# A nanobody against a DUF3037 protein

A site that mixes exposed β-strands with charged helices and loops sets a binder two tasks at once: covering nonpolar surface, and finding partners for the polar groups it takes out of water. The target here, a DUF3037 domain-containing protein from Actinomycetota, presents such a site to a 125-residue nanobody. All structures and binding effects below come from computation, not experiment.

Target sequence: MRDVYEYAVIRVVPRVERGELINAGVVLYCQPRDYLCARVELDETRLHALDAHADVDGVRHALGAYELSCTTDAGPLGGEPLGSRFRWLTAPRSTIVQTGPVHAGLTADPGAELERLVARLVRSL

Starting nanobody: EVQLVESGGGVVQPGGSLRLSCAASGFTVSDYGLYWYRQAAGIERELIAYISTYGKTWYVDSVKGRFTISRDNSENTMYLQMNSLRAEDTGLYYCARLREDDESESVLLENLLHWGQGTLVTVSS

The two are predicted to dock like this:
């Protein structure tokens, strides 16, 4: 049985005013299965191709916050239901780490789907 | 030939109700998962409701509790009952059906759908 999920790509925009970006993760929410998770993978070579002076450690920290916000009650979204966390994480922003638009799909296994999306959208070239 | 024809759109005041219909031909509505999307001006289409072949429903959080998807197999028609309408519900509403084969490798559900032509809903005073 497959259920609807929503996802967004997590992007790094090293110089927000220029609008150039790389994909560096995926956040996925499957409401019927009470599932929220993010996976991040930063390609430093691609990042430095866009901005040789990028703060890689700062970017990694900001990316890690997406993963933590999905799973920990101690973070800035602690106590919020998973859907509210997803909406906050995917809200439009003009920050160095931000998401793209929300898309929908179908899956029988949201954890496996998250891995599939990372492989196709973050690692593939 | 697969066809989906939306109807029931119109102008309604905030707090009002509308029922959208999606008349299907060339297939039996009970054999497919069925979708409602909406599109506001300048924004990408948003999945708002889904009904599975087994009658399981899903709603995006912004319409949950206000909208109800259903189908009538004897009329070969899907419906979207929209209550407590708000200005932000204004947009073009599309019904859609999953294409013949489940393309599990696609990352965009929209590429896997047969689309209707859309019906306009305007919520304004």
């Amino acid at each position: 049985m497959r259920d609807v999920y929503e996802y967004a790509v997590i992007r790094v925009v090293p110089r927000v005013e220029r609008g150039e970006l790389i994909n560096a993760g995926v956040v996925l929410y499957c409401q019927p299965r009470d599932y929220l998770c993010a996976r991040v993978e930063l390609d430093e070579t691609r990042l430095h191709a866009l901005d040789a002076h990028a703060d890689v450690d700062g970017v990694r920290h900001a990316l890690g916050a997406y993963e933590l916000s999905c799973t920990t009650d101690a973070g800035p979204l602690g106590g919020e239901p998973l859907g509210s966390r997803f909406r906050w994480l995917t809200a439009p922003r003009s920050t160095i780490v931000q998401t793209g638009p929300v898309h929908a799909g179908l899956t029988a296994d949201p954890g496996a789907e998250l891995e599939r999306l990372v492989a196709r959208l973050v690692r593939s070239l | 030939e697969v066809q989906l024809v939306e109807s029931g759109g119109g102008v309604v005041q905030p707090g009002g109700s509308l029922r959208l219909s999606c008349a299907a031909s060339g297939f039996t509505v009970s054999d497919y998962g069925l979708y409602w999307y909406r599109q506001a001006a300048g924004i990408e289409r948003e999945l708002i409701a889904y009904i599975s072949t087994y009658g399981k429903t899903w709603y995006v959080d912004s319409v949950k509790g206000r909208f109800t998807i259903s189908r009538d197999n004897s009329e070969n028609t899907m419906y979207l009952q929209m209550n407590s309408l708000r200005a932000e519900d204004t947009g073009l509403y599309y019904c859609a059906r999953l294409r013949e084969d489940d393309e599990s490798e696609s990352v965009l559900l929209e590429n896997l759908l047969h689309w209707g032509q859309g019906t306009l809903v305007t919520v304004s005073s």

Numbering is sequential along each chain and follows no antibody scheme. Each variant is built on, and compared with, the best design so far, called the parent.

## E105→D + L112→K

The variant under evaluation is E105→D + L112→K, and it is predicted to bind far more loosely than the parent. In the binder's CDR3 loop, E105 forms a salt bridge with target R120 and backbone hydrogen bonds to target R116 and R120, while L112 has no lasting contact. Aspartate may fall short of this helix, but neither mutation is tested alone here.

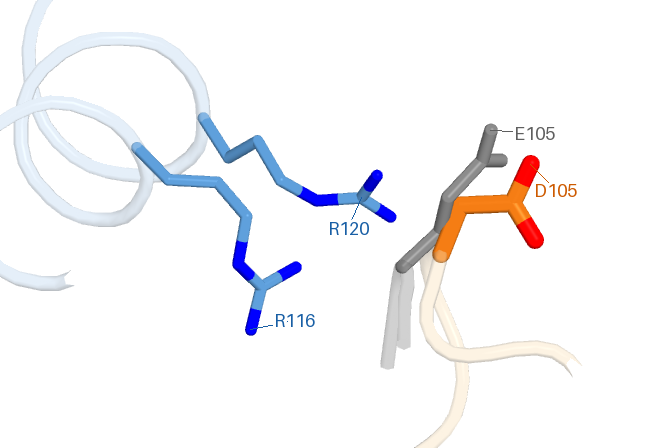
E105→D is overlaid on the parent's pose, with the old side chain gray, the new one orange, and target R116 and R120 blue. In every panel, a dashed line is a polar contact in that particular model; a bond that most other predictions lack is treated as absent in the text.

## E105→D + S106→F

Applied to the parent, E105→D + S106→F yields a much looser predicted binder. Binder S106, like its neighbour, makes a backbone hydrogen bond to target R116. A shorter acid and a bulky ring may together unsettle this stretch, though the variant cannot be placed reliably on the target.

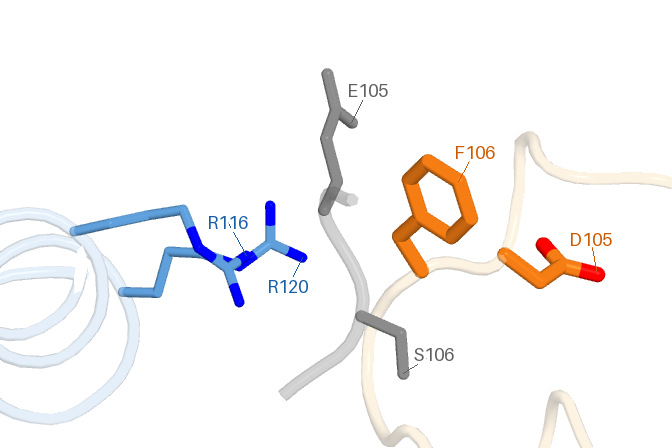
E105→D + S106→F is overlaid on the parent's pose beside target R116 and R120.

## Y35→D + Y59→F

The computed verdict on Y35→D + Y59→F is sharply reduced binding. Binder Y35, in CDR1, only grazes target L106, as Y59 in CDR2 does target Q31. Such light contacts explain little, although a charge near leucine could be costly to desolvate.

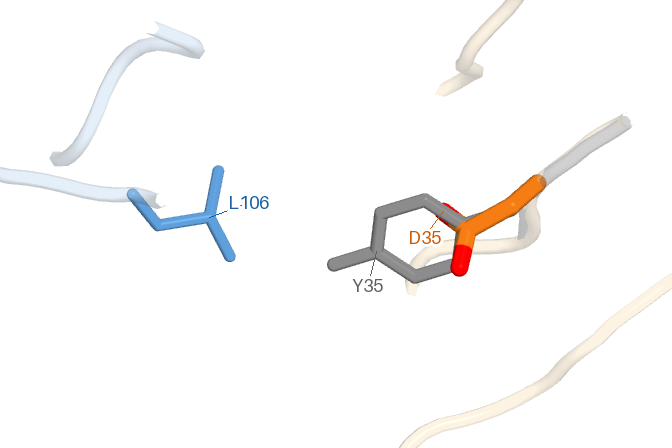
Y35→D is overlaid on the parent's pose near target L106.

## Y54→K

With Y54→K under evaluation, the result is a far looser predicted binder. The binder's CDR2 tyrosine just brushes target M1, and the lysine variant has no dependable pose. The contacts do not account for so large a loss.

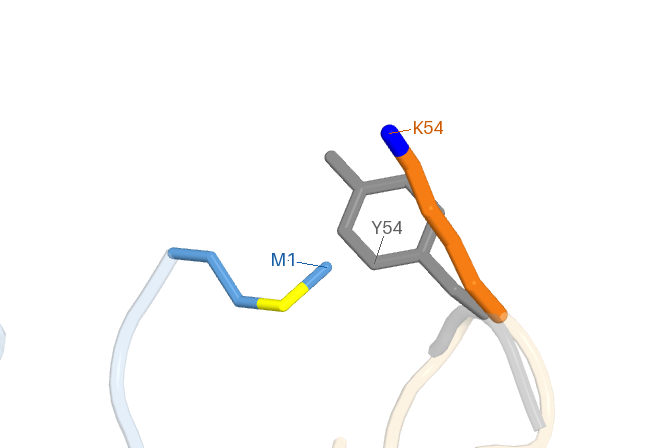
Y54→K is overlaid on the parent's pose near target M1.

## Y35→I + S106→W

Introducing Y35→I + S106→W yields much weaker modelled binding. Isoleucine removes the binder's ring near target L106, and tryptophan replaces the small serine bonded to target R116. Crowding at binder position 106 would fit both aromatic replacements, but each comes with a second mutation.

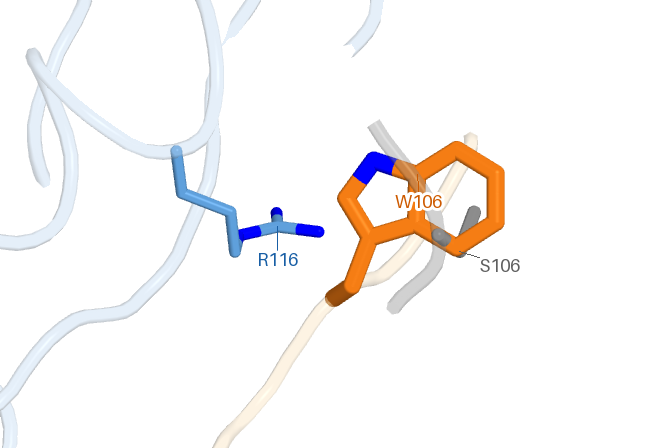
S106→W is overlaid on the parent's pose beside target R116.

## L109→I

The verdict on L109→I is greatly reduced predicted binding. Binder L109, in CDR3, lies against target A104 and G105, whose minimal side chains leave the strand accessible. Isoleucine is similarly hydrophobic but branches closer to the backbone, so the absence of a reliable pose suggests that shape matters here.

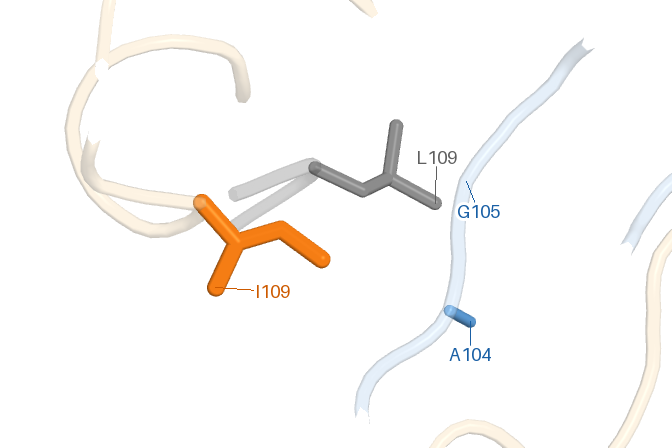
L109→I is overlaid on the parent's pose against target A104 and G105.

## D102→Q + L109→N

The pair being evaluated is D102→Q + L109→N, and it is expected to bind far more loosely. Binder D102 has no steady partner, whereas asparagine at 109 would put a polar amide where leucine covers target A104 and G105. Lost nonpolar packing is a plausible cause, though it is not isolated.

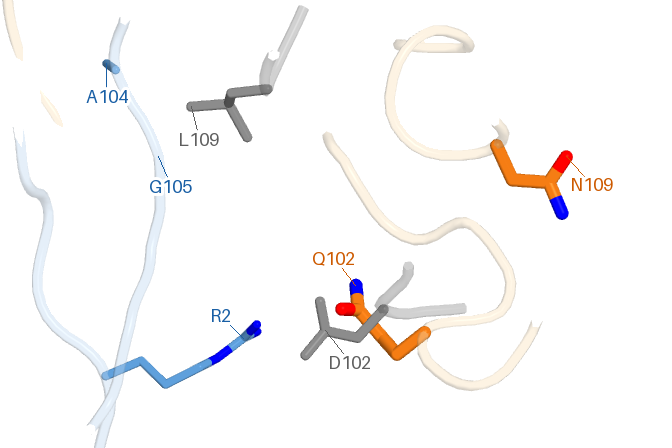
D102→Q + L109→N is overlaid on the parent's pose with target R2, A104 and G105.

## D102→T + E105→S

D102→T + E105→S, applied to the parent, gives a much looser computed binder. Serine cannot reproduce the salt bridge from binder E105 to target R120. The pair also removes negative charge from a loop that faces arginines, which may add to the loss.

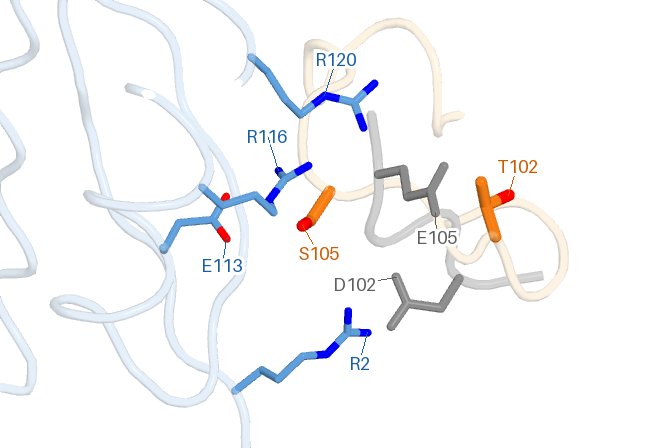
D102→T + E105→S is overlaid on the parent's pose with target R2, E113, R116 and R120.

## L108→Y

For L108→Y, the predicted verdict is reduced binding. Binder L108 rests against H103 on the target strand. A larger, rigid phenol may fit there less well, although the variant's placement is too uncertain to confirm this.

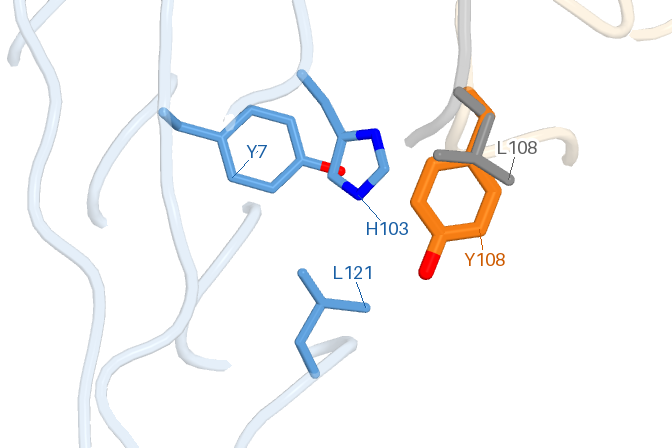
L108→Y is overlaid on the parent's pose among target Y7, H103 and L121.

## K56→H + S104→Y

Under evaluation next is K56→H + S104→Y, a looser predicted binder than the parent. Binder K56, in CDR2, forms a salt bridge with target D3, which a mostly neutral histidine would struggle to keep. Tyrosine may also disturb the backbone hydrogen bond from binder S104 to target R116. The starting design remains the parent.

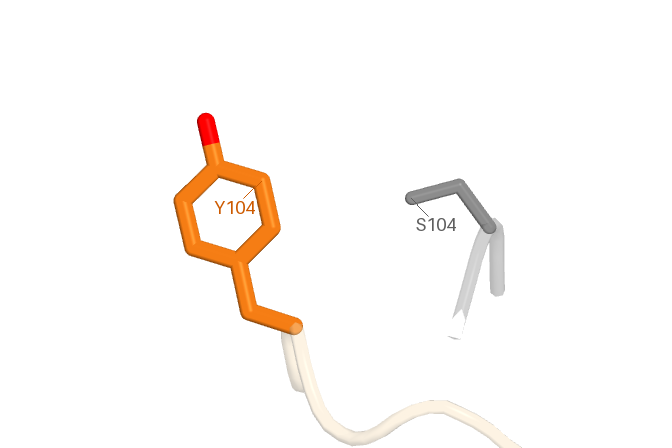
S104→Y is overlaid on the parent's pose, with no target residue close enough to draw.

## E105→D + N111→E

Applying E105→D + N111→E yields a tighter predicted binder, which becomes the parent. The pose shifts: binder D105 leaves the helix arginines and pairs backbone to backbone with target A108. Binder E111, at a previously unengaged position, takes over the salt bridge to target R120.

The rest of CDR3 changes partners too. Backbone hydrogen bonds from S104 and S106 to target R116, and from V107 to target Y7, disappear. Instead, D102 and S104 make backbone hydrogen bonds to target R2, and S106 hydrogen-bonds to target T107. Since E105→D fares badly in its other pairings, its value appears to depend on context.

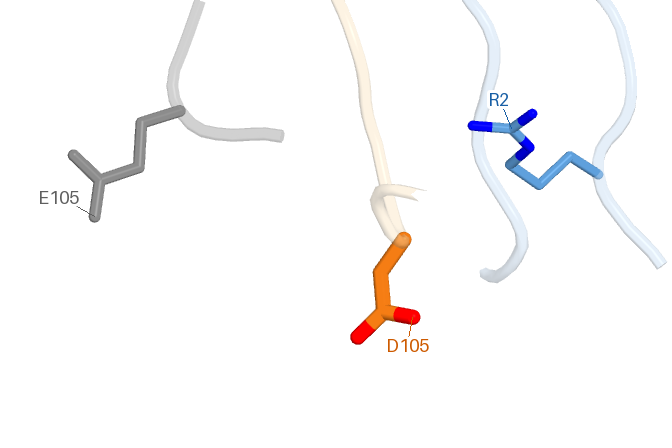
E105→D is shown near target R2, with the old binder overlaid on the new pose.

## D105→M + L109→I

The modelled verdict on D105→M + L109→I is sharply reduced binding. In the new parent, L109 covers target A104, G105 and L106 and shares a backbone hydrogen bond with A104. Isoleucine again accompanies an unreliable pose, though methionine may also disturb the binder's pairing with target A108.

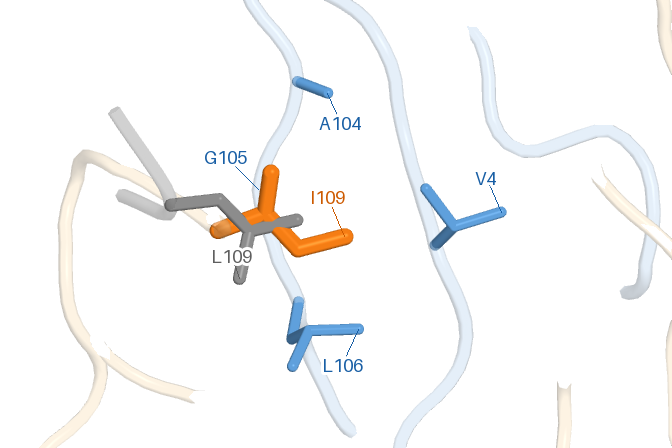
L109→I is shown with target V4, A104, G105 and L106.

## E110→D

The mutation being evaluated is E110→D, and the result is a tighter predicted binder that is carried forward. Either acid at this CDR3 position touches target H103 and hydrogen-bonds to it. Elsewhere, binder D101 gains a salt bridge to target R2 as D102 loses its bond there. Binder L109 releases target L106, and E111 loses its bridge to target R120. The shorter acid may hold the histidine at a lower cost in flexibility.

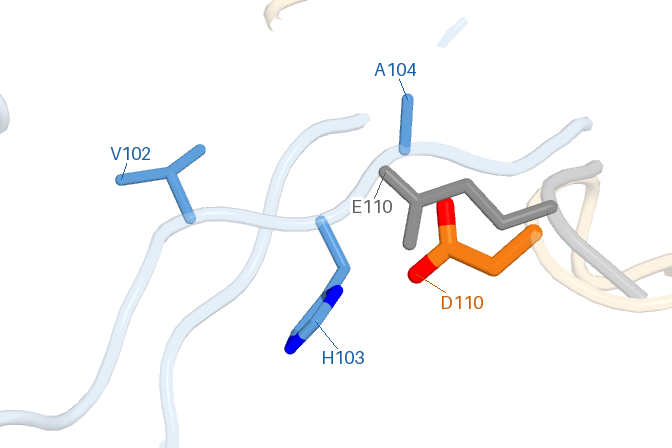
E110→D is shown beside target V102, H103 and A104.

## L112→K

L112→K, applied to this parent, yields a far looser computed binder. The CDR3 leucine has no persistent target contact, so the interface does not explain why the lysine variant finds no reliable pose.

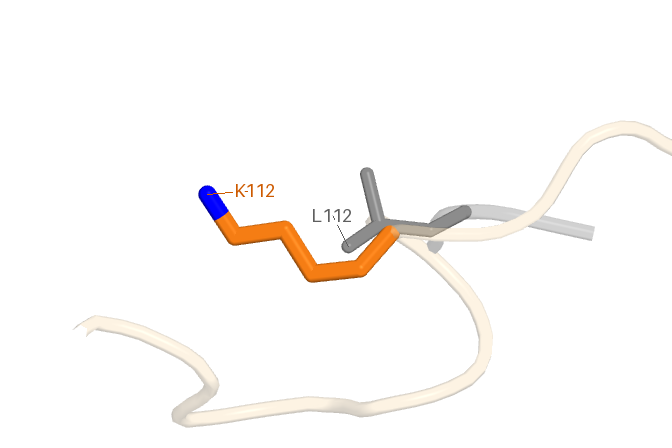
L112→K is shown with no target residue close enough to draw.

## Y50→W

The verdict on Y50→W is essentially unchanged predicted binding, and the parent is kept. Binder Y50, in CDR2, lies on target V4 and L106, whereas tryptophan keeps only V4. New packing of binder L47 on target V4 and a hydrogen bond from binder D61 to target Y29 may compensate.

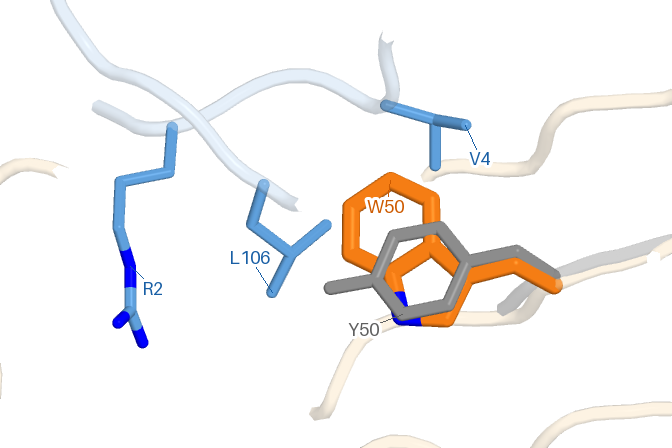
Y50→W is shown with target R2, V4 and L106.

## W58→Y + L108→D

Here W58→Y + L108→D is evaluated, and it is predicted to bind far more loosely. Binder W58, in CDR2, spans target V4, E6 and P32, and binder L108 now sits against target Y7 and L117. Tyrosine offers less surface, while aspartate would bring charge into a hydrophobic contact. Either could be responsible.

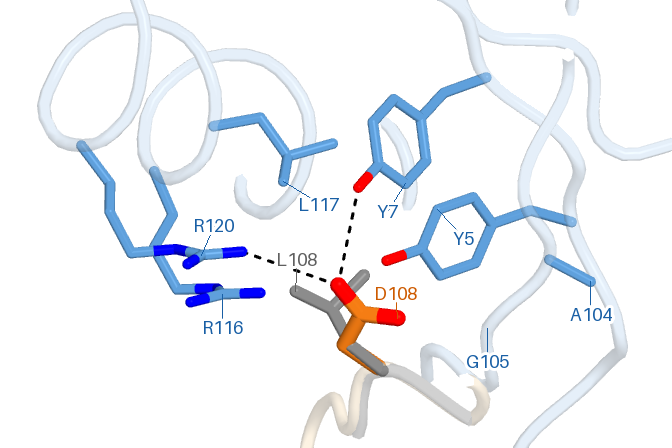
L108→D is shown among target residues including Y7, R116, L117 and R120.

## Y54→K + L112→K

Introducing Y54→K + L112→K yields a tighter predicted binder and a new parent. Neither position contacts the target steadily, before or after. Binder D102 regains its backbone hydrogen bond to target R2, while D101 loses its salt bridge there. This exchange does not explain the gain. Each lysine alone is strongly unfavorable in the predictions, Y54→K on the starting design and L112→K on the same parent as this pair.

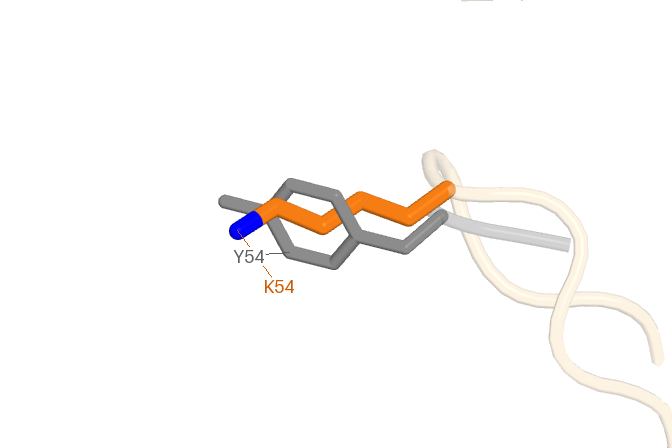
Y54→K is shown with no target residue close enough to draw.

## D105→S + S106→N

The computed verdict on D105→S + S106→N is greatly reduced binding. Binder N106 keeps serine's contacts with target T107 and E113, but S105 abandons target A108 for a backbone hydrogen bond to target R2, which binder S104 releases. Binder L108 and D110 also lose their packing against target L117 and H103, respectively, suggesting that the whole loop sits less snugly.

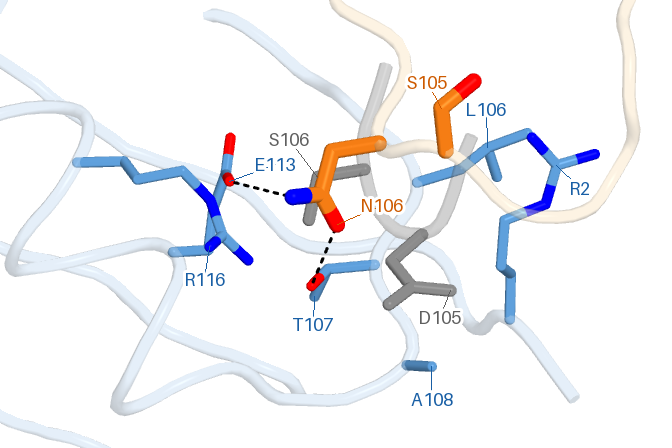
D105→S + S106→N is shown with target residues including R2, T107, A108 and E113.

## What the site asks of a binder

The best design in the series carries Y54→K + E105→D + E110→D + N111→E + L112→K. It is predicted to bind far better than the start, with moderate confidence in the modelled interface.

Final nanobody: EVQLVESGGGVVQPGGSLRLSCAASGFTVSDYGLYWYRQAAGIERELIAYISTKGKTWYVDSVKGRFTISRDNSENTMYLQMNSLRAEDTGLYYCARLREDDESDSVLLDEKLHWGQGTLVTVSS

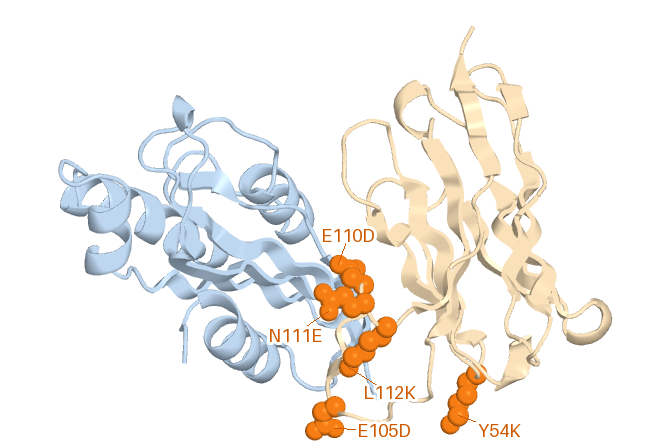
The final complex shows the target in pale blue and the binder in pale orange, with side chains that differ from the start as orange spheres.

The predictions favor a CDR3 that runs along the target strand and the loop just beyond it, with binder D105, V107 and L109 pairing backbone to backbone with target A108, L106 and A104. They favor leucine at binder position 109, over target A104 and G105, and at 108, against target Y7 and L117. Small polar residues complete the loop: D110 at target H103, S106 at target T107 and E113, and D102 and S104 making backbone hydrogen bonds to target R2.

Outside CDR3, the favored binder covers target V4 with aromatic rings, W58 and either tyrosine or tryptophan at 50, and answers target D3 with the positive charge of K56. Framework E44 and L47 lean on target P101 and A104, while D61 hydrogen-bonds to target Y29 and Q31.

The predictions disfavor isoleucine at binder position 109 and tyrosine at 108. On the weaker evidence of paired mutations, they also disfavor polar replacements for these leucines and large rings at 104 or 106. The lysines at 54 and 112 are favored only as a pair in this series, so positions outside the interface are best judged in combination.